The surface we are looking at belongs to a peptidylprolyl isomerase from the Dikarya fungi. Our binder, an antibody Fv, covers a patch where strands, helices and loops bring together aromatic and aliphatic side chains, a pair of prolines and a few charged groups.

Here is the target: MHFSTPLFLTLASVVSLAFAEVNIEVTKTVECTRKTQRGDTIEVHYRGTLAADGSEFDASYNRGKPLSFRVGQGMVIKGWDEGLLDMCVGEQRTLTIPPDFAYGDRGMPPVIPPKATLIFTTELMGIDGVKKDEL

And here is the starting antibody: VH: QITLKESGPTLVKPTQTLTLTCTVSGFEVSEYILNWIRQPPGKALEWLGVIAWNDAKLYNAAFMSRLTITKDNSKNQVVLTMNNMDPVDTATYYCARQDFLPSSVALDYWGQGTLVTVSS VL: DIQMTQSPSSLSASVGDRVTITCKASQDIKDYLAWYQQKPGKAPKLLIYDADNRHTGVPDRFSGSGYGTDFTFTISSLQPEDIATYFCQQEYGEPWTFGQGTKLEIK

Here is the predicted structure of the unmutated complex.
């Protein structure tokens, strides 16, 4: 009777420092020459849902107008400032935004829970100061 | 120009219900989270509660049994109702706006406040 | 509840002085802290959010720093119009609590 003890190599857990990223899915492609860039004032329609349960927390459609803001300047969550660049007017994107690019560990109670991943469907309606014939 | 203005009675008797109205201009209550805060004389500010654009509400647990916050989008108003007032509830009451996109709880615009005295 | 201990309670300084005010949180609040200015008879005004970000239109002599439990608000060169009460608020967990304030006066 002979019993072999297998040598278990303990694989040290590699602590990954990879940060969660904004996932950008183009859901309607539009060809254009003038795309959004940092500092543009843009008009965006959106619908926001919680990834955990699919519940809607906000939508510009409920107010009957797009949101207007200057992109890339810290006026909105980081996931929007990154996810709405290089975008053509009429293009649609779904953004999946982890908490570090949204409202973080604190959330925005009672609307956004702590550590929430957010899903935004977005449509670029216009870039201020850019005429239709310049697109 | 963004403004918030608190209005309502300045004197309330013990046990009565306080109703304060915050009327805003330069933005819509349907797009923001609105806060109520108070400051008792000589003491720190106290957060009372919030109402969001979707009517979601959050109250400070210390006040939640007597506190109701409502809004009227058509009048661009937020209303604080606090039952069973006591002299310790004497304070300056403020409404304040919270921006939902760049900062989740920072109060970027405040009303000037209204002093409410609770006494016999 | 997260307690915010602010110091000093009052402060006198001369024009041109560097002014420092501190807030200490009773638990880790990361960088979720705001600073407000309130002049007598006026509405409070947001100066700093998320510990170190100046709100739009706030002069660059106002700054904030800190992470975790210890936070500092600085006026690099005091101006006469900076006479006010300054207070912090933690933005981490409800109820969102305030420091008791620091009354700043000119000598």

Every structure and binding effect I describe is a model's prediction, and none is an experimental finding. Antibody residues carry HC or LC, for heavy or light chain, and all others belong to the target. Numbering is sequential along each chain. Each step starts from the best design so far, which I call the reference.

We begin with HC phenylalanine 100 to tyrosine and LC tyrosine 32 to phenylalanine. The original rings rest against the target's Met108 and Arg106, respectively. The status of this pair: predicted affinity about the same, so the reference stands. Both contacts survive, and HC Tyr100 adds a hydrogen bond from its backbone to Tyr103, while LC Lys30 loses its salt bridge to Asp105. Gain and loss may cancel.

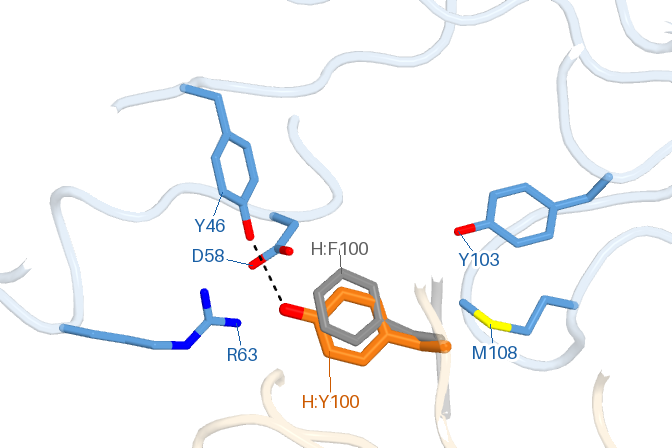
HC phenylalanine 100 to tyrosine, with the old side chain in gray, the new in orange, and target residues including Tyr103 and Met108 in blue. In every panel, a dashed line is a polar contact in that particular model; some don't hold up in repeat predictions, and the text doesn't count them.

Next come HC leucine 101 to valine and LC tyrosine 32 to threonine. The leucine touches Leu67 and Val76, and the tyrosine lies against Arg106. Our model suggests that the pair hinders recognition of the target. The valine reaches only Val76, while the threonine still meets Arg106. A small side chain may cover that arginine less well than a ring, but this step cannot separate the two mutations.

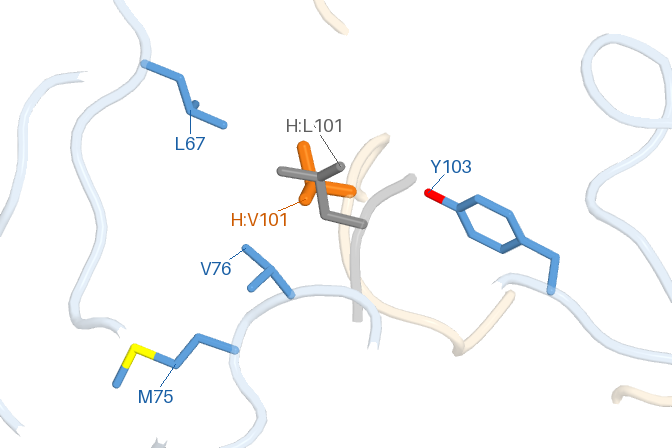
HC leucine 101 to valine, beside the target's Leu67, Met75, Val76 and Tyr103.

Now take HC leucine 101 to serine, with LC tyrosine 92 to leucine. We are again replacing the partner of Leu67 and Val76, along with a tyrosine that only grazes Arg106. In the prediction, this variant behaves much like the reference, which we keep. The serine has no lasting contact, but neighboring HC Pro102 picks up Val76 and Ile77, which may compensate.

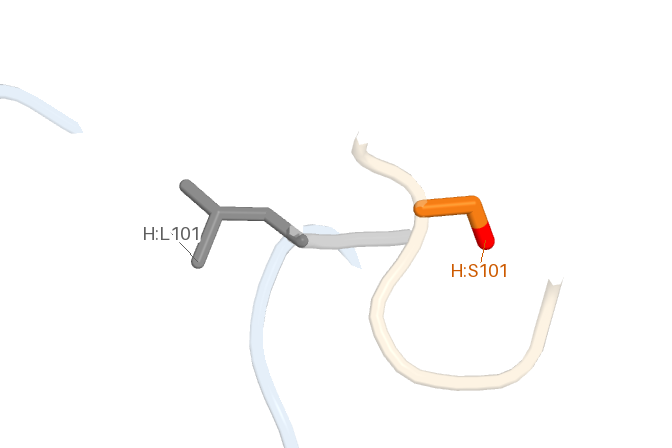
HC leucine 101 to serine, with the old binder laid onto the new pose.

We move to HC alanine 52 to tyrosine, in the second heavy-chain loop, where the alanine just brushes Val111. With this mutation, the antibody is expected to bind less tightly. The tyrosine itself meets Met108, Pro110 and Val111 and hydrogen-bonds to the backbone of Pro109. But the pose shifts. Although HC Leu101 gains contacts, HC Val50 leaves Pro110, LC Trp96 leaves Pro109, and the LC Lys30 salt bridge breaks. The ring probably needs more room than the original pose allows.

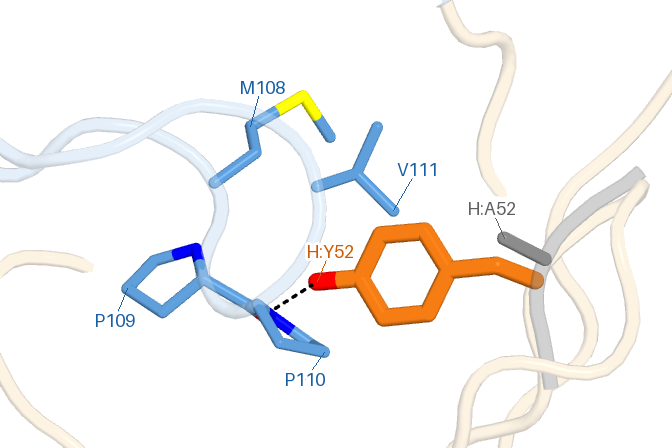
HC alanine 52 to tyrosine, against the target's loop from Met108 to Val111.

What about LC tyrosine 92 to leucine on its own? Recall that this tyrosine sits at the very edge of Arg106. Its status: predicted affinity retained, and no change of reference. The leucine is just as peripheral, so presumably neither side chain contributes much in this setting.

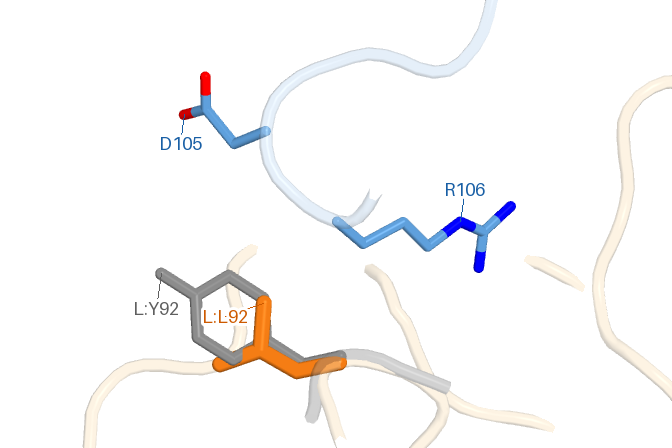
LC tyrosine 92 to leucine, near the target's Asp105 and Arg106.

The next step is HC tryptophan 53 to tyrosine. The tryptophan hydrogen-bonds to the backbone of Phe57 and lies against Asp58, Met108 and Val111. The model suggests that this mutation impairs recognition. Tyrosine keeps everything except Met108, so the likely cost is the shorter reach of a single ring.

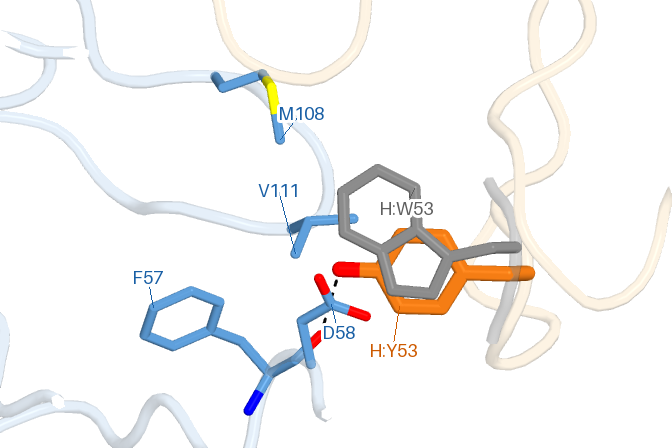
HC tryptophan 53 to tyrosine, among the target's Phe57, Asp58, Met108 and Val111.

Now we combine HC leucine 101 to proline with LC tyrosine 92 to leucine. As before, the old leucine touches Leu67 and Val76, and the tyrosine skims Arg106. This variant behaves as an improved binder in the model, and both mutations enter the reference.

HC Pro101 has entirely different neighbors, Phe57, Tyr103, Met108 and Ile112, and its backbone hydrogen-bonds to Tyr46. Beside it, HC Phe100 trades Met108 for Arg63 and Leu67, and HC Pro102 also gains Leu67. LC Leu92 now lies against Asp105 and Arg106. Since the light-chain mutation was neutral alone, the proline is the likely driver. Its compact ring restricts the backbone and may hold this third heavy-chain loop in a shape that suits the hydrophobic pocket.

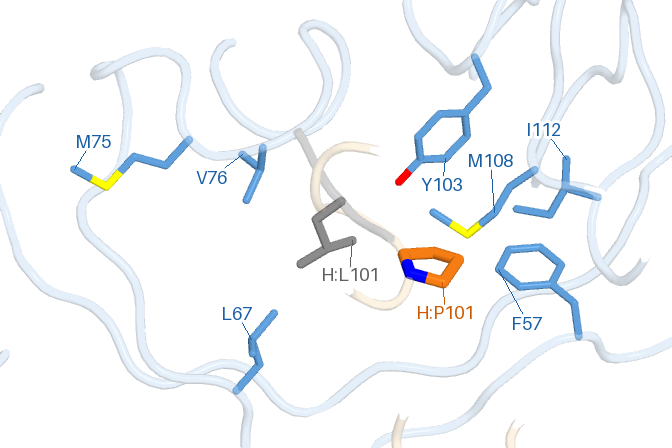
HC leucine 101 to proline, with target residues including Phe57, Leu67, Val76, Tyr103 and Ile112.

From there we try HC proline 101 to threonine and LC glutamate 94 to serine. The proline has the pocket contacts I just described, and the glutamate has no stable partner. With these mutations, we expect looser binding. Neither new residue holds on to the target, and HC Phe100 returns to Met108. That reversal points toward the loss of proline, though the serine is not tested separately.

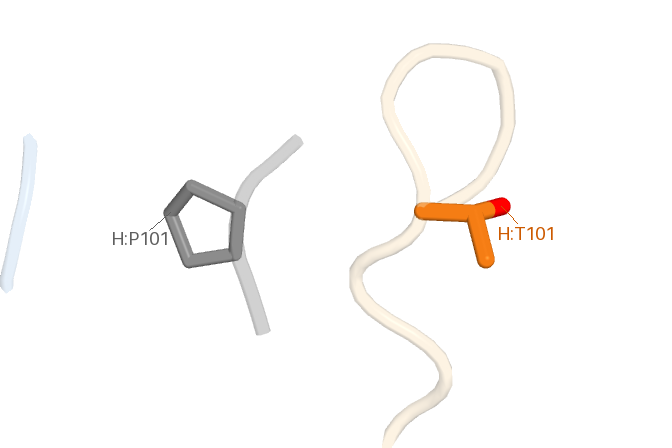
HC proline 101 to threonine, with the old binder superimposed on the new pose.

Further along that loop is HC valine 105 to glutamate. The valine sits against Tyr103, Arg106 and Met108. The status here: predicted affinity diminished. You might imagine a salt bridge to Arg106, but the glutamate only skirts that residue, Gly107 and Met108. HC Pro101 also loses Ile112 and its bond to Tyr46. Nonpolar packing at this position seems to help seat the loop.

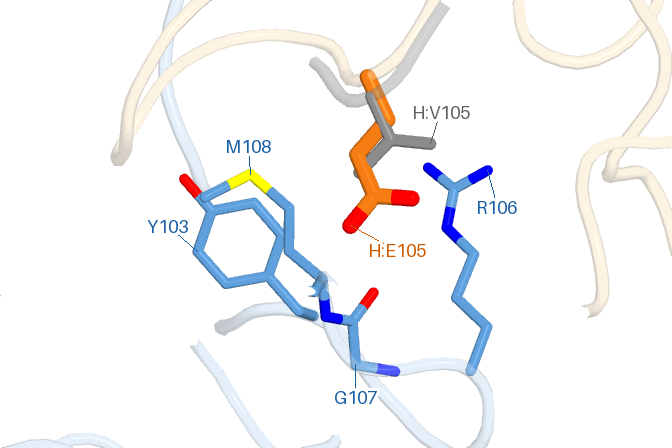
HC valine 105 to glutamate, near the target's Tyr103, Arg106, Gly107 and Met108.

Consider HC serine 103 to methionine. The serine uses its backbone to hydrogen-bond to the target's Tyr103. Our model suggests that the mutation enhances recognition, so we carry it forward. The backbone bond stays, and the methionine reaches Leu67. That added hydrophobic contact plausibly outweighs the one lost between HC Leu58 and Pro109.

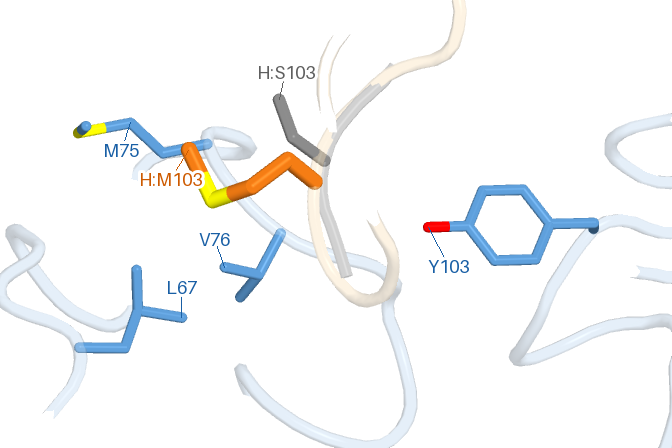
HC serine 103 to methionine, beside the target's Leu67, Met75, Val76 and Tyr103.

The following step pairs HC proline 101 to leucine with LC tryptophan 96 to lysine. The proline occupies the pocket by Phe57 and Tyr103, and the tryptophan leans on Pro109. The variant is predicted to be a severely compromised binder. The leucine goes back to Leu67 and Val76, displacing its loop neighbors from Leu67, and the lysine finds no steady partner. A new salt bridge from HC Glu31 to Lys65 apparently cannot make up for disturbing two nonpolar patches.

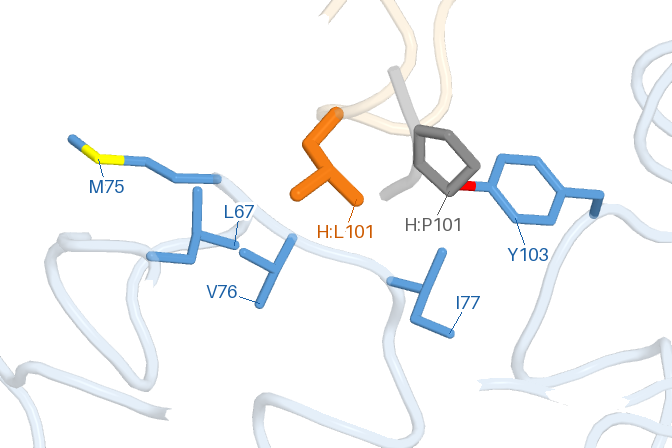
HC proline 101 to leucine, with the old binder overlaid on the new pose, near target residues including Leu67, Val76 and Tyr103.

Next we have HC phenylalanine 100 to tryptophan and HC methionine 103 to threonine. Both old residues touch Leu67; the phenylalanine also meets Arg63, and the methionine's backbone bonds to Tyr103. With this pair, the antibody is expected to bind far less tightly. The tryptophan goes to Met108, the threonine's backbone bonds to Arg106, and HC Pro101 loses Tyr46, Phe57 and Tyr103. The loop appears to be unseated, though we cannot say by which mutation.

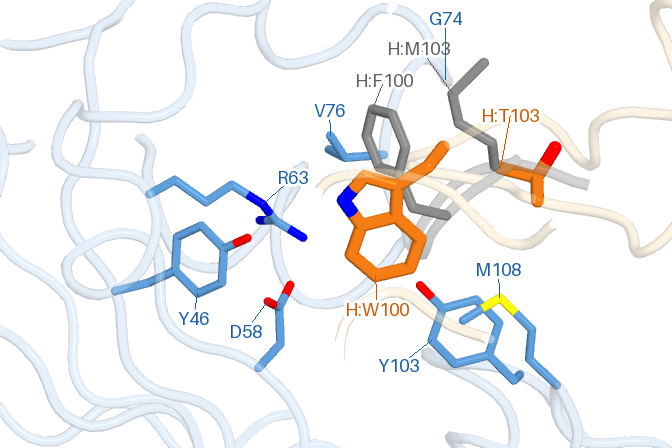
HC phenylalanine 100 to tryptophan and HC methionine 103 to threonine, with the old binder overlaid on the new pose, near target residues including Tyr46, Arg63, Tyr103 and Met108.

Then come HC phenylalanine 100 to methionine and LC asparagine 53 to leucine. The phenylalanine spans Arg63 and Leu67, while the asparagine lightly touches Gln73 and Gly74. Their status: computed affinity lower than the reference's. Methionine keeps Arg63 but misses Leu67, and the leucine only grazes Gly74. A flexible chain may bridge that surface less well than a phenyl ring, although the light-chain mutation could contribute.

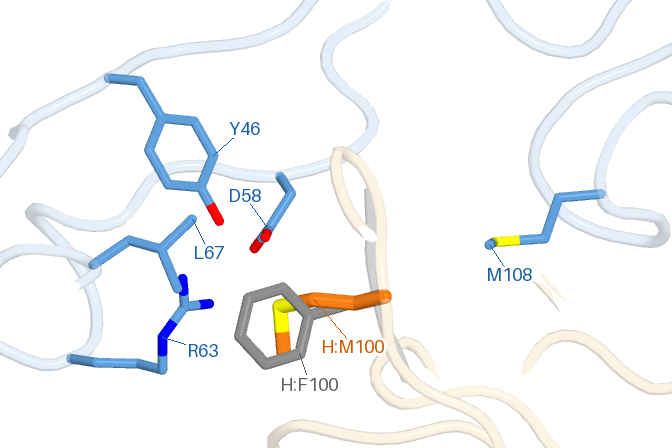
HC phenylalanine 100 to methionine, with target residues including Arg63, Leu67 and Met108.

We turn to LC tryptophan 96 to isoleucine, replacing the ring that rests on Pro109. The model suggests that this greatly hinders recognition. Isoleucine makes no lasting contact, and although HC Leu58 regains Pro109, that does not rescue the design. Proline often stacks well on an aromatic face, so hydrophobicity without that breadth and reach is probably insufficient.

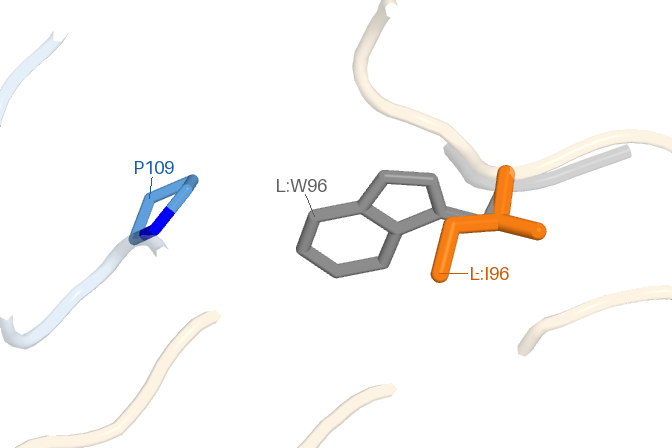
LC tryptophan 96 to isoleucine, beside the target's Pro109.

Now take HC tryptophan 53 to tyrosine together with HC serine 104 to proline. In this reference, the tryptophan touches Asp58 and Val111 and bonds to the backbone of Phe57, while the serine brushes Met75 and Met108. The variant behaves as a better binder in the prediction, and becomes the reference.

Tyrosine preserves those contacts, and the proline settles against Met75. HC Ala52 gains Pro110, HC Pro101 gains Val111, and HC Gln98 bonds to the backbone of Pro109, while HC Ile33 and HC Leu58 ease away from Met108 and Pro110. Why is tyrosine acceptable now? Perhaps because the tryptophan has already lost the Met108 contact that distinguished it. The new proline may also stiffen the loop, but the gain belongs to the pair.

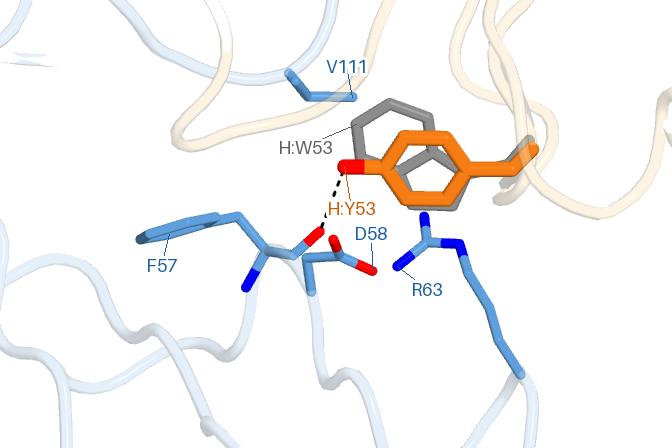
HC tryptophan 53 to tyrosine, among the target's Phe57, Asp58, Arg63 and Val111.

Our next step is HC proline 101 to leucine alone. Here the proline contacts Phe57, Tyr103, Met108, Val111 and Ile112, with its backbone bonded to Tyr46. With leucine, binding is expected to be much weaker. It makes only glancing contact with Tyr46, Asp58 and Tyr103, and the hydrogen bonds of HC Glu31 to Arg63 and HC Gln98 to Pro109 disappear. The surrounding interface seems to depend on the proline's fit.

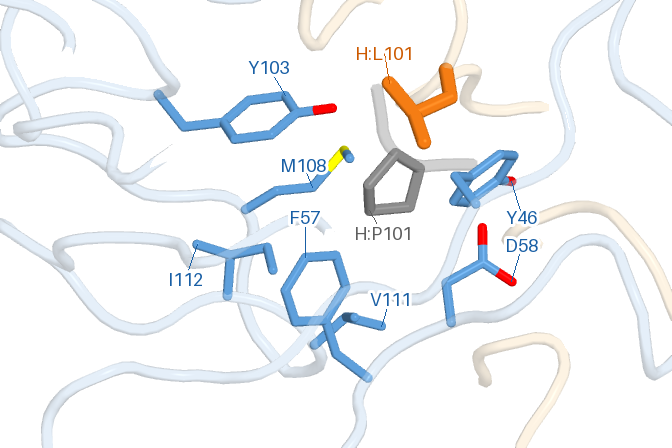
HC proline 101 to leucine, with target residues including Tyr46, Phe57, Tyr103 and Ile112.

We also try HC isoleucine 33 to leucine with LC tyrosine 32 to phenylalanine. The isoleucine skims the stretch from Met108 to Val111, and the tyrosine lies on Arg106 and bonds to the backbone of Asp105. The status of the pair: predicted affinity essentially retained, and the reference stays. The leucine remains marginal, and phenylalanine keeps Arg106 without the hydrogen bond. HC Leu58 replaces HC Val50 and HC Ala52 on Pro110, and HC Gln98 loses its bond. The contacts do not clearly explain why these losses cost so little.

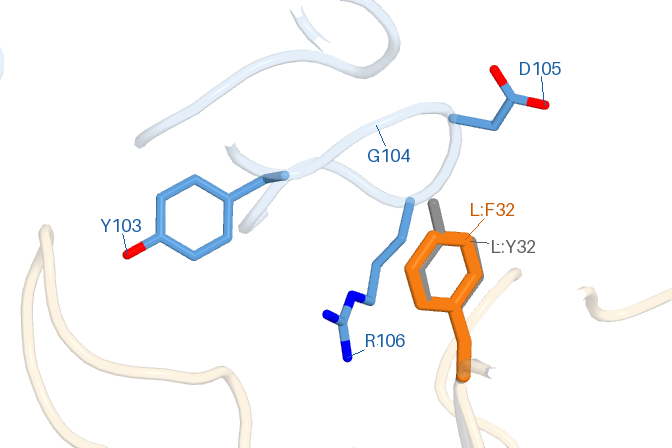
LC tyrosine 32 to phenylalanine, along the target's Tyr103 to Arg106.

So the best design carries HC Tyr53, HC Pro101, HC Met103, HC Pro104 and LC Leu92. It is predicted to bind far better than the starting antibody, with a confidently modelled interface.

Here is its sequence: VH: QITLKESGPTLVKPTQTLTLTCTVSGFEVSEYILNWIRQPPGKALEWLGVIAYNDAKLYNAAFMSRLTITKDNSKNQVVLTMNNMDPVDTATYYCARQDFPPMPVALDYWGQGTLVTVSS VL: DIQMTQSPSSLSASVGDRVTITCKASQDIKDYLAWYQQKPGKAPKLLIYDADNRHTGVPDRFSGSGYGTDFTFTISSLQPEDIATYFCQQELGEPWTFGQGTKLEIK

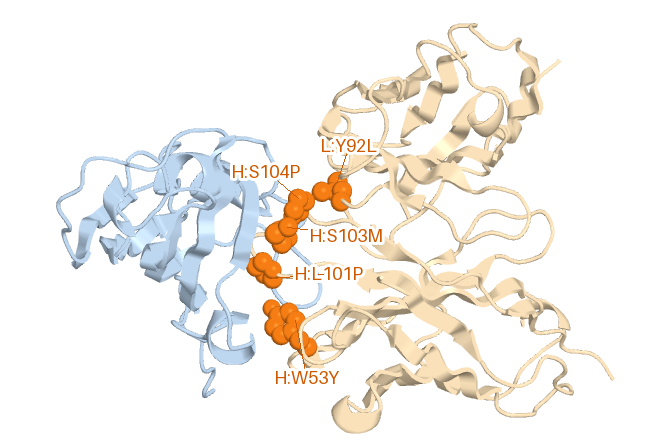
The whole final complex, with the target in pale blue, the binder in pale orange, and side chains that differ from the start as orange spheres.

What, then, does this target want? Above all, the predictions favor a proline-rich heavy-chain loop in its hydrophobic pocket. HC Pro101 sits by Phe57 and Tyr103 with its backbone bonded to Tyr46, and HC Pro102 lies among Val76, Ile77, Trp80 and Phe120. Around them, the model prefers phenylalanine at HC 100 to span Arg63 and Leu67, methionine at HC 103 to reach Leu67, and nonpolar valine at HC 105. Proline at HC 104 is favored in combination with tyrosine at HC 53.

On the light chain, the predictions strongly favor LC Trp96 against Pro109. The best design also surrounds Arg106 with a ring at LC 32, whose hydroxyl looks dispensable, and with salt bridges from LC Asp50 and LC Glu91, which these steps never vary.

The changes to avoid, as far as the model can tell us, are a bulky ring at HC 52, a negative charge at HC 105, a smaller aliphatic residue at LC 96, and anything that draws HC Pro101 out of its pocket.